The starting design is a 63-residue helical minibinder with no confidently predicted resting place on its target, a HAD superfamily hydrolase (TIGR01509 family) from Treponema. Every structure and every effect on binding described here comes from computation, not measurement.

Target: MKKSILDGIKCAVFDMDGTILDSMTMWHTIADKYLMSIGKTPREDLWDNVKRLNMVETAEYFISDYGVEKTVEEIGIEVEKLIMKFYAESLQLKEGAEDFLRELNERKIPCVLATATERSCVLACMKRLDCEKYFSHIITCLDLNTSKSQPLIFEESARRCGAKPEESLVFEDALHAIRTAKKAGFKVCAVYDASNEELTEPPLTDWERILKLCDVNCKNLTELL

Starting binder: MKKKPNKKLLKKIIELFDRFILPFEGSYGRKQRKSFIKYAKRKLSKEDFKEFKKYVKEELAKM

Backbone model:
């Protein structure tokens, strides 16, 4: 019988964005979608000009370069509403994610959703996709007043399942979160997302750095079955 | 070229930070805050920027 990373796991801790939810494309195209929503035509260089800007700088770029006749505050609020609309209305699970969650539930492995995403977006999305039922707990970083640079969200997820870090498996796509989980003694399955081809810490891509840290990796979660 | 103190601008920069930058977390949040600190340095006088940095330090200490 082939040994599996799932053998003996008492708790599965899932990130949402980029792990079970195909949402990173939305994050990379939000500027285009916003400009279109207010009647502007995004140019081909939009991403290159905004990809390294913070939210306030992006709003100022819209004002200066696209003639958006709104304040920075108005733009920020409207972008946030557009983000919520994507979660509430259109974002979809990654291929294989629901089948994997269903299988873990059939095996009686408790699943926890542990996310940096704001709770109202999470709940709107999970209820629409009829996926809330797969999770024994949904925990956000804001619920715990923490970030994924700290181990608390992973440790609390395991604690709620009655599991130790070494008895748990974390599913993540983000380099910083994977580092945190590994340092805290968790096993990690790294889930590929195209956003991992970015260079947060040159000269290697985030994915190349993730592969050096994770216990297993996949592009589709059902590969682990 | 020296920028003059402008308390209205400083208040605005702090409000933008609190509303749109501070809530981000993790390495993404650090990048957002780093980028915004550079932005604030470009916009504010030396005196007002020192005050802004003090505010940021105090807010991060609460986390």
């Amino acid at each position: 019988m082939k040994k599996s990373i799932l053998d003996g796991i008492k708790c599965a801790v899932f990130d949402m964005d980029g792990t079970i939810l195909d949402s990173m494309t939305m994050w990379h195209t939000i500027a285009d979608k916003y400009l279109m929503s207010i009647g502007k035509t995004p140019r081909e260089d939009l991403w290159d000009n905004v990809k390294r800007l913070n939210m306030v700088e992006t709003a100022e770029y819209f004002i200066s370069d696209y003639g958006v006749e709104k304040t920075v505050e108005e733009i920020g609020i409207e972008v946030e509403k557009l983000i919520m609309k994507f979660y509430a209305e259109s974002l979809q699970l990654k291929e294989g994610a629901e089948d994997f969650l269903r299988e873990l539930n059939e095996r009686k492995i408790p699943c926890v959703l542990a996310t940096a995403t704001e709770r109202s977006c999470v709940l709107a999305c999970m209820k629409r996709l009829d996926c809330e039922k797969y999770f024994s707990h949904i925990i956000t970083c804001l619920d715990l007043n923490t970030s994924k640079s700290q181990p608390l969200i992973f440790e609390e997820s395991a604690r709620r399942c009655g599991a130790k870090p070494e008895e748990s498996l974390v599913f993540e796509d983000a380099l910083h979160a994977i580092r945190t989980a590994k340092k805290a003694g968790f096993k990690v399955c790294a889930v590929y997302d195209a956003s991992n081809e970015e260079l947060t810490e040159p000269p290697l891509t985030d994915w190349e750095r993730i592969l050096k840290l994770c216990d297993v990796n996949c592009k589709n979660l059902t590969e682990l079955l | 070229m020296k920028k003059k103190p402008n308390k209205k601008l400083l208040k605005k920069i702090i409000e933008l930070f609190d509303r749109f930058i501070l809530p981000f977390e993790g390495s993404y949040g650090r990048k957002q805050r780093k980028s915004f600190i550079k932005y604030a340095k470009r916009k504010l006088s030396k005196e007002d920027f020192k005050e802004f940095k003090k505010y940021v330090k105090e807010e991060l200490a609460k986390m």

## Positions 36 and 42

Should F36W with R42K, both in the binder's second helix, be considered a gain-of-binding variant? No, it is predicted to lose binding. One swap enlarges an aromatic ring and the other keeps a positive charge, but neither design has a reliable pose, so contacts cannot explain the loss.

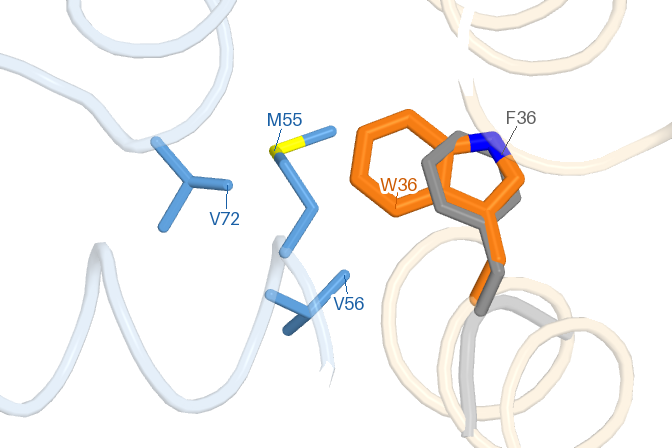
F36W near target Met55, Val56 and Val72, with the old binder laid onto the new pose; in close-ups the old side chain is gray, the new one orange and the target's residues blue. Throughout, dashed lines are the polar contacts of just the one model drawn; the text goes by what most predictions agree on, which may be fewer bonds.

## Position 39

Relative to the starting design, would Y39F be expected to raise or lower binding? Lower it, most likely. The swap removes a hydroxyl from the second helix, but with the pose still uncertain, no lost contact can be identified.

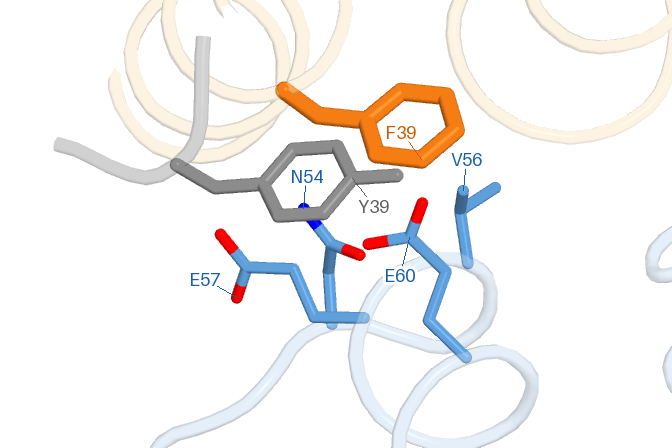
Y39F near target Asn54, Val56, Glu57 and Glu60.

## Positions 21, 35 and 63

How do I21F, S35R and M63R affect the predicted favourability of binding? It goes up, and a defined pose emerges. In the first helix, Phe21 packs against target Asn54, Met55 and Val56. In the second, Arg35 hydrogen-bonds to the backbone of the target's Lys51, Arg52 and Leu53, while its own backbone bonds to target Asn54. Terminal Arg63 grazes target Asn145, Thr146 and Gln150.

Arginine's long reach and multiple donors suit a loop's exposed carbonyls, though no swap can be credited alone. All three carry forward.

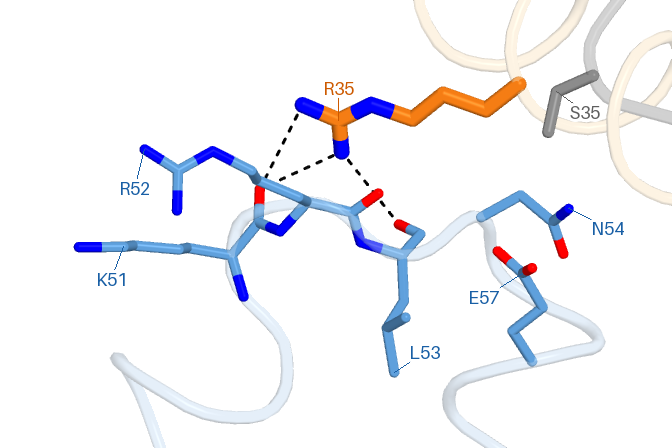
S35R with target Lys51, Arg52, Leu53, Asn54 and Glu57.

## Positions 20, 39 and 63

Do F20I, Y39R and R63F make a gain-of-binding variant? No, predicted binding falls sharply and the pose becomes unreliable. In the best design so far, first-helix Phe20 lies against target Met55, Glu73, Gly76, Ile77 and Glu80. Binder Tyr39 packs against target Val56, Glu57 and Glu60, hydrogen-bonding to the last. Losing these rings plausibly matters more than losing Arg63's light touch, but the effects are not separated.

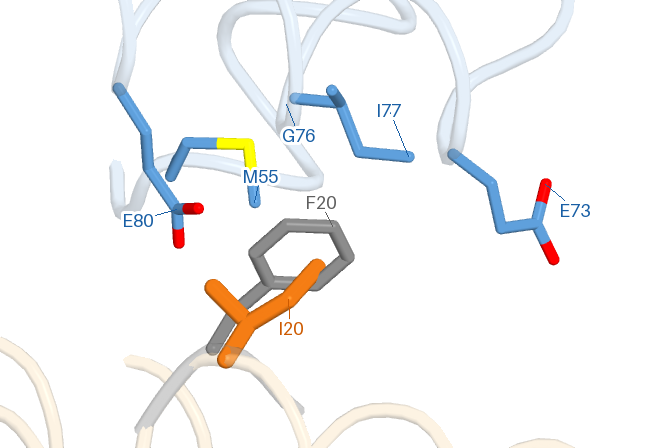
F20I, laid onto the earlier pose, with target Met55, Glu73, Gly76, Ile77 and Glu80.

## Positions 20, 25 and 36

Would F20S, E25R and F36L be expected to raise or lower binding? Lower it greatly, with no dependable pose left. Serine is too small to cover Phe20's patch. The other swaps reverse the charge of the binder's loop residue Glu25, which rests on target Ala116, and shrink Phe36, which rests on target Asn54 and Val56. Any of these could contribute.

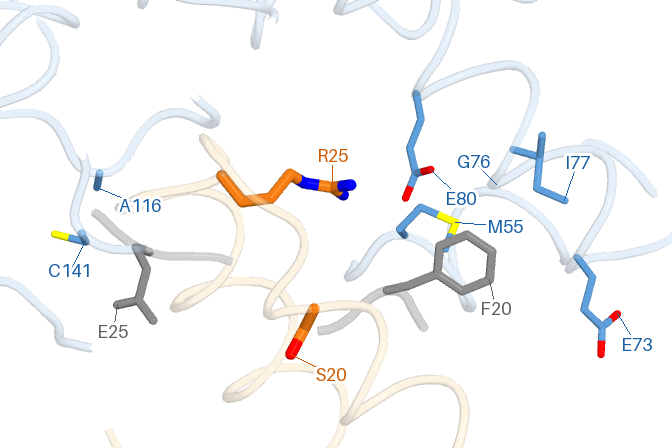
F20S and E25R, laid onto the earlier pose, with target Met55, Glu73, Gly76, Ile77, Glu80, Ala116 and Cys141.

## Positions 15 and 27

What happens to the computed favourability of binding with E15K and S27T? It goes up. First-helix position 15 makes no steady target contact with either side chain. Second-helix Ser27 brushes target Ala174 and His176, while Thr27 brushes Asp173 and Ala174. Such faint contacts do not explain the gain, although lysine may suit the acidic target helix nearby. Both swaps are kept.

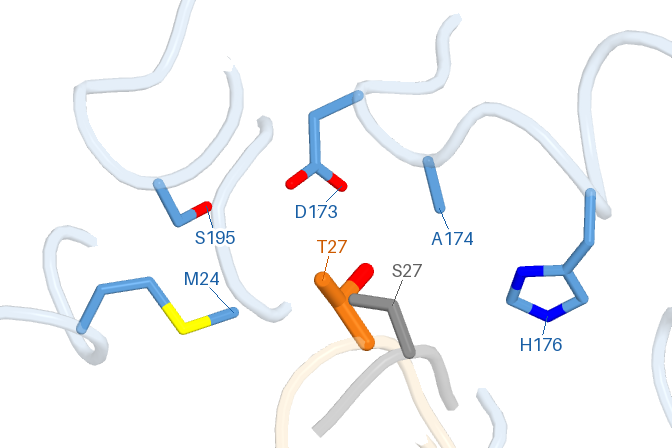
S27T with target Met24, Asp173, Ala174, His176 and Ser195.

## Positions 16 and 20

Should L16V with F20W count as a gain-of-binding variant? No, the predicted loss is large, and the binder no longer sits reliably. Its Leu16 packs against target Val56 and Glu73, a helical turn from Phe20. Valine may fall short of that surface, or tryptophan may be too bulky for the neighbouring patch.

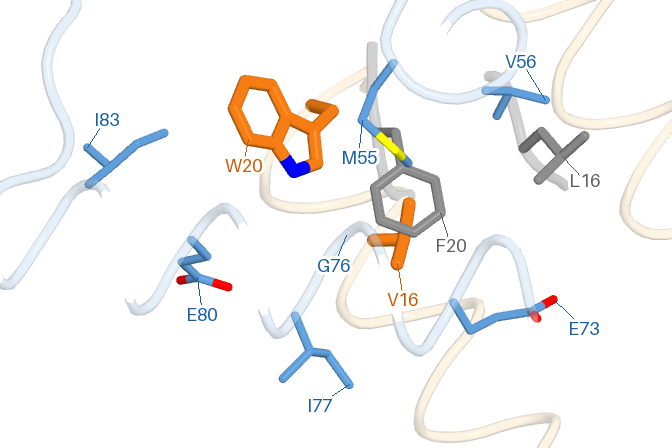
F20W and L16V with target Met55, Val56, Glu73, Gly76, Ile77, Glu80 and Ile83.

## Positions 19 and 21

Compared with the best design so far, are R19L and F21M predicted to raise or lower binding? Lower it steeply, leaving the pose uncertain. Leucine cannot make binder Arg19's salt bridge to target Glu80, and flexible methionine replaces the flat ring lying on target Asn54, Met55 and Val56. Either change could loosen the first helix.

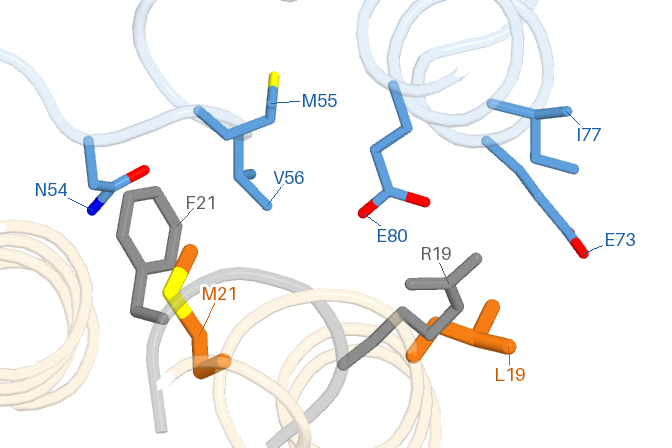
F21M and R19L with target Asn54, Met55, Val56, Glu73, Ile77 and Glu80.

## Positions 21 and 39

How is the modelled favourability of binding affected by F21V and Y39F? It drops far, and the pose is lost. Valine offers less surface than Phe21 to target residues 54 to 56, while Phe39 lacks the hydroxyl that bonds to target Glu60. Y39F alone also hurt the starting design, suggesting that the hydroxyl matters, though its share here is unknown.

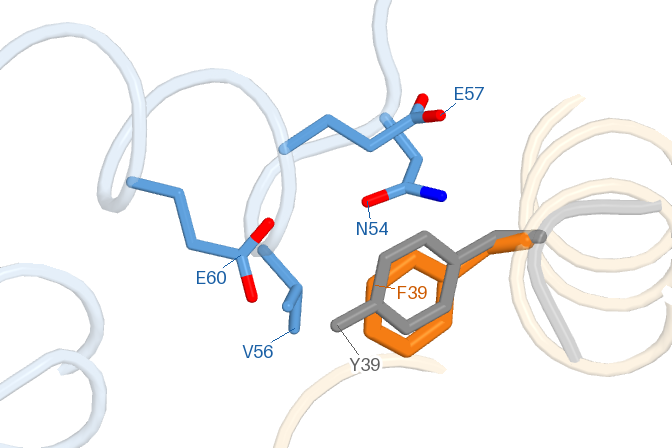
Y39F, laid onto the earlier pose, with target Asn54, Val56, Glu57 and Glu60.

## Positions 20, 32 and 36

Is the combination of F20I, Q32M and F36L a gain-of-binding variant? No, it is predicted to bind far worse, without a settled pose. Second-helix Gln32 packs against target Asn54 and hydrogen-bonds to the backbone of target Met55, a bond methionine's side chain cannot donate. The rings of binder Phe20 and Phe36 go too, so the blame cannot be divided.

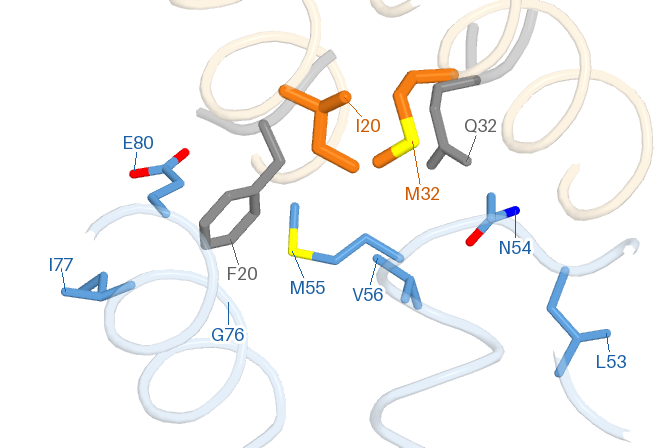
F20I and Q32M, laid onto the earlier pose, with target Leu53, Asn54, Met55, Val56, Gly76, Ile77 and Glu80.

## Position 62

Would K62E, in the binder's third helix, be expected to raise or lower binding? Lower it, and by a lot. Both lysine and glutamate only skim target Asn145, so the contacts leave this unexplained. The charge reversal may disturb longer-range attraction or the binder's own structure.

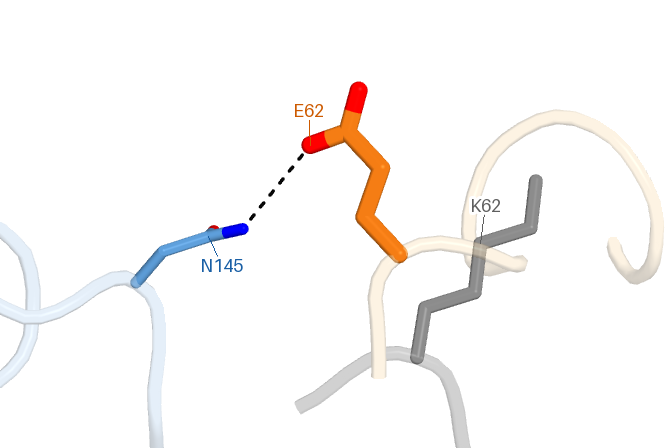
K62E beside target Asn145.

## Position 29

How does G29W change the predicted favourability of binding? It goes up. Gly29, in the second helix, has no steady target contact, whereas Trp29 reaches target Ile83. Covering that hydrophobic side chain with a broad ring is the likely benefit. This variant becomes the best design so far.

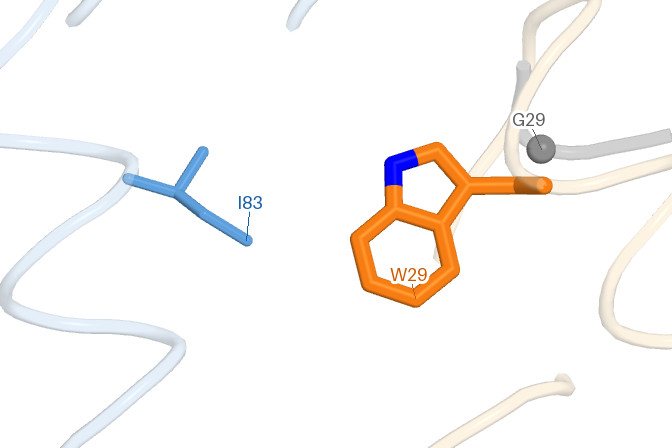
G29W beside target Ile83.

## Position 27

Should T27Y be considered a gain-of-binding variant? No, it loses binding in the prediction. Binder Thr27 lightly touches target Met24, Ala174 and His176, while Tyr27 packs against Met24 and hydrogen-bonds to target Glu198. These firmer contacts do not account for a loss; perhaps fitting the ring costs more than they return.

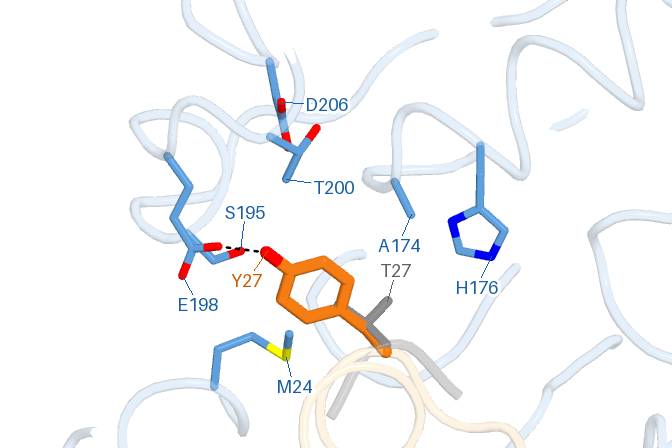
T27Y with target Met24, Ala174, His176, Ser195, Glu198, Thr200 and Asp206.

## Positions 20 and 63

Relative to the best design so far, would F20L and R63L be expected to raise or lower binding? Lower it substantially. Leu20 keeps target Gly76 and Ile77 but gives up Met55, Glu73 and Glu80. Where Arg63 packs against target Asn145 and Thr146, Leu63 merely grazes Asn145.

Elsewhere, binder Lys15 gains a salt bridge to target Glu73 and binder Arg19 meets target Ile77, while binder Arg30 loses its hydrogen bond to target Ser149. The new contacts apparently cannot offset the losses.

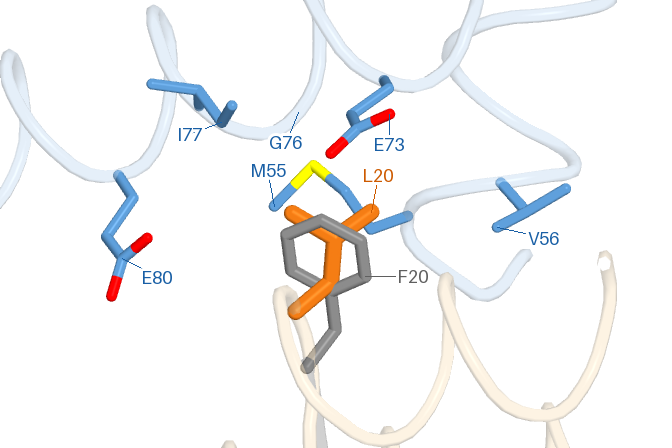
F20L with target Met55, Val56, Glu73, Gly76, Ile77 and Glu80.

## Position 23

How does the computed favourability of binding respond to P23K? It goes down. Pro23, in the loop between the binder's first two helices, just touches target Leu142, and Lys23 packs against it more fully. The contacts do not explain the decline, but proline's rigidity may help shape the loop.

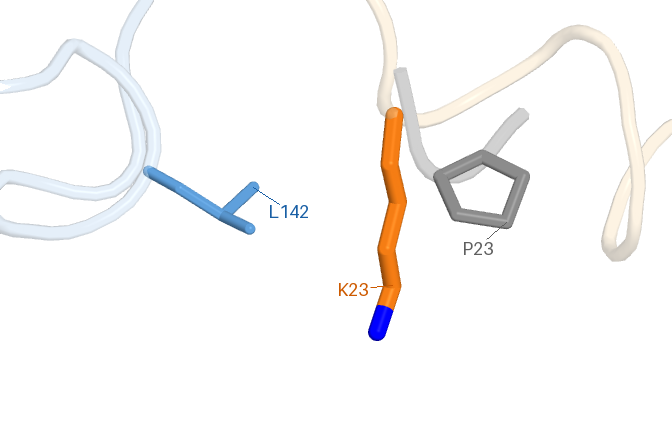
P23K beside target Leu142.

## What this target wants

The best design overall carries E15K, I21F, S27T, G29W, S35R and M63R. It has a confidently modelled interface and is predicted to bind far better than the start.

Final binder: MKKKPNKKLLKKIIKLFDRFFLPFEGTYWRKQRKRFIKYAKRKLSKEDFKEFKKYVKEELAKR

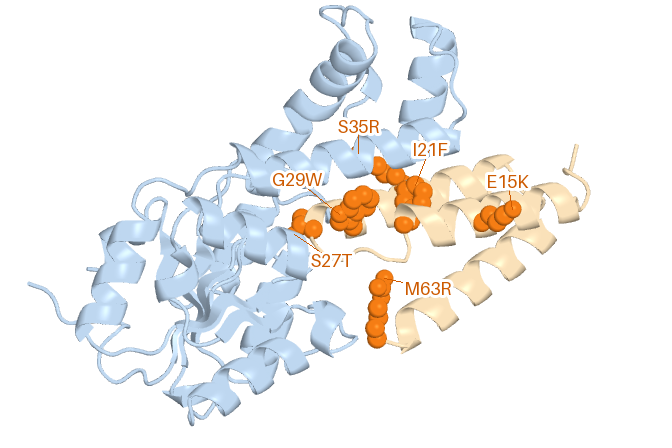
The final complex, with the target pale blue, the binder pale orange and side chains that differ from the start as orange spheres.

The predictions favor an aromatic face over the target's Asn54 to Val56 and its helix from Glu73 to Ile83: binder Phe20, Phe21, Trp29 and Phe36, supported by Leu16. Among these, only Trp29's benefit is isolated, but every variant replacing Phe20, Phe21 or Phe36 fares worse.

Around that face, they favor hydrogen-bond donors and positive charges. Binder Gln32 and Arg35 hold the target's backbone across residues 51 to 55, while Tyr39 and Arg30 bond to target Glu60 and Ser149. Binder Arg19, Lys31 and Arg42 form salt bridges with target Glu80, Glu198 and Glu57, respectively.

The predictions argue against shrinking the binder's interface rings, stripping its polar anchors, or placing glutamate at 62, tyrosine at 27 or lysine at 23. Those last two swaps show that added contact alone does not ensure better predicted binding.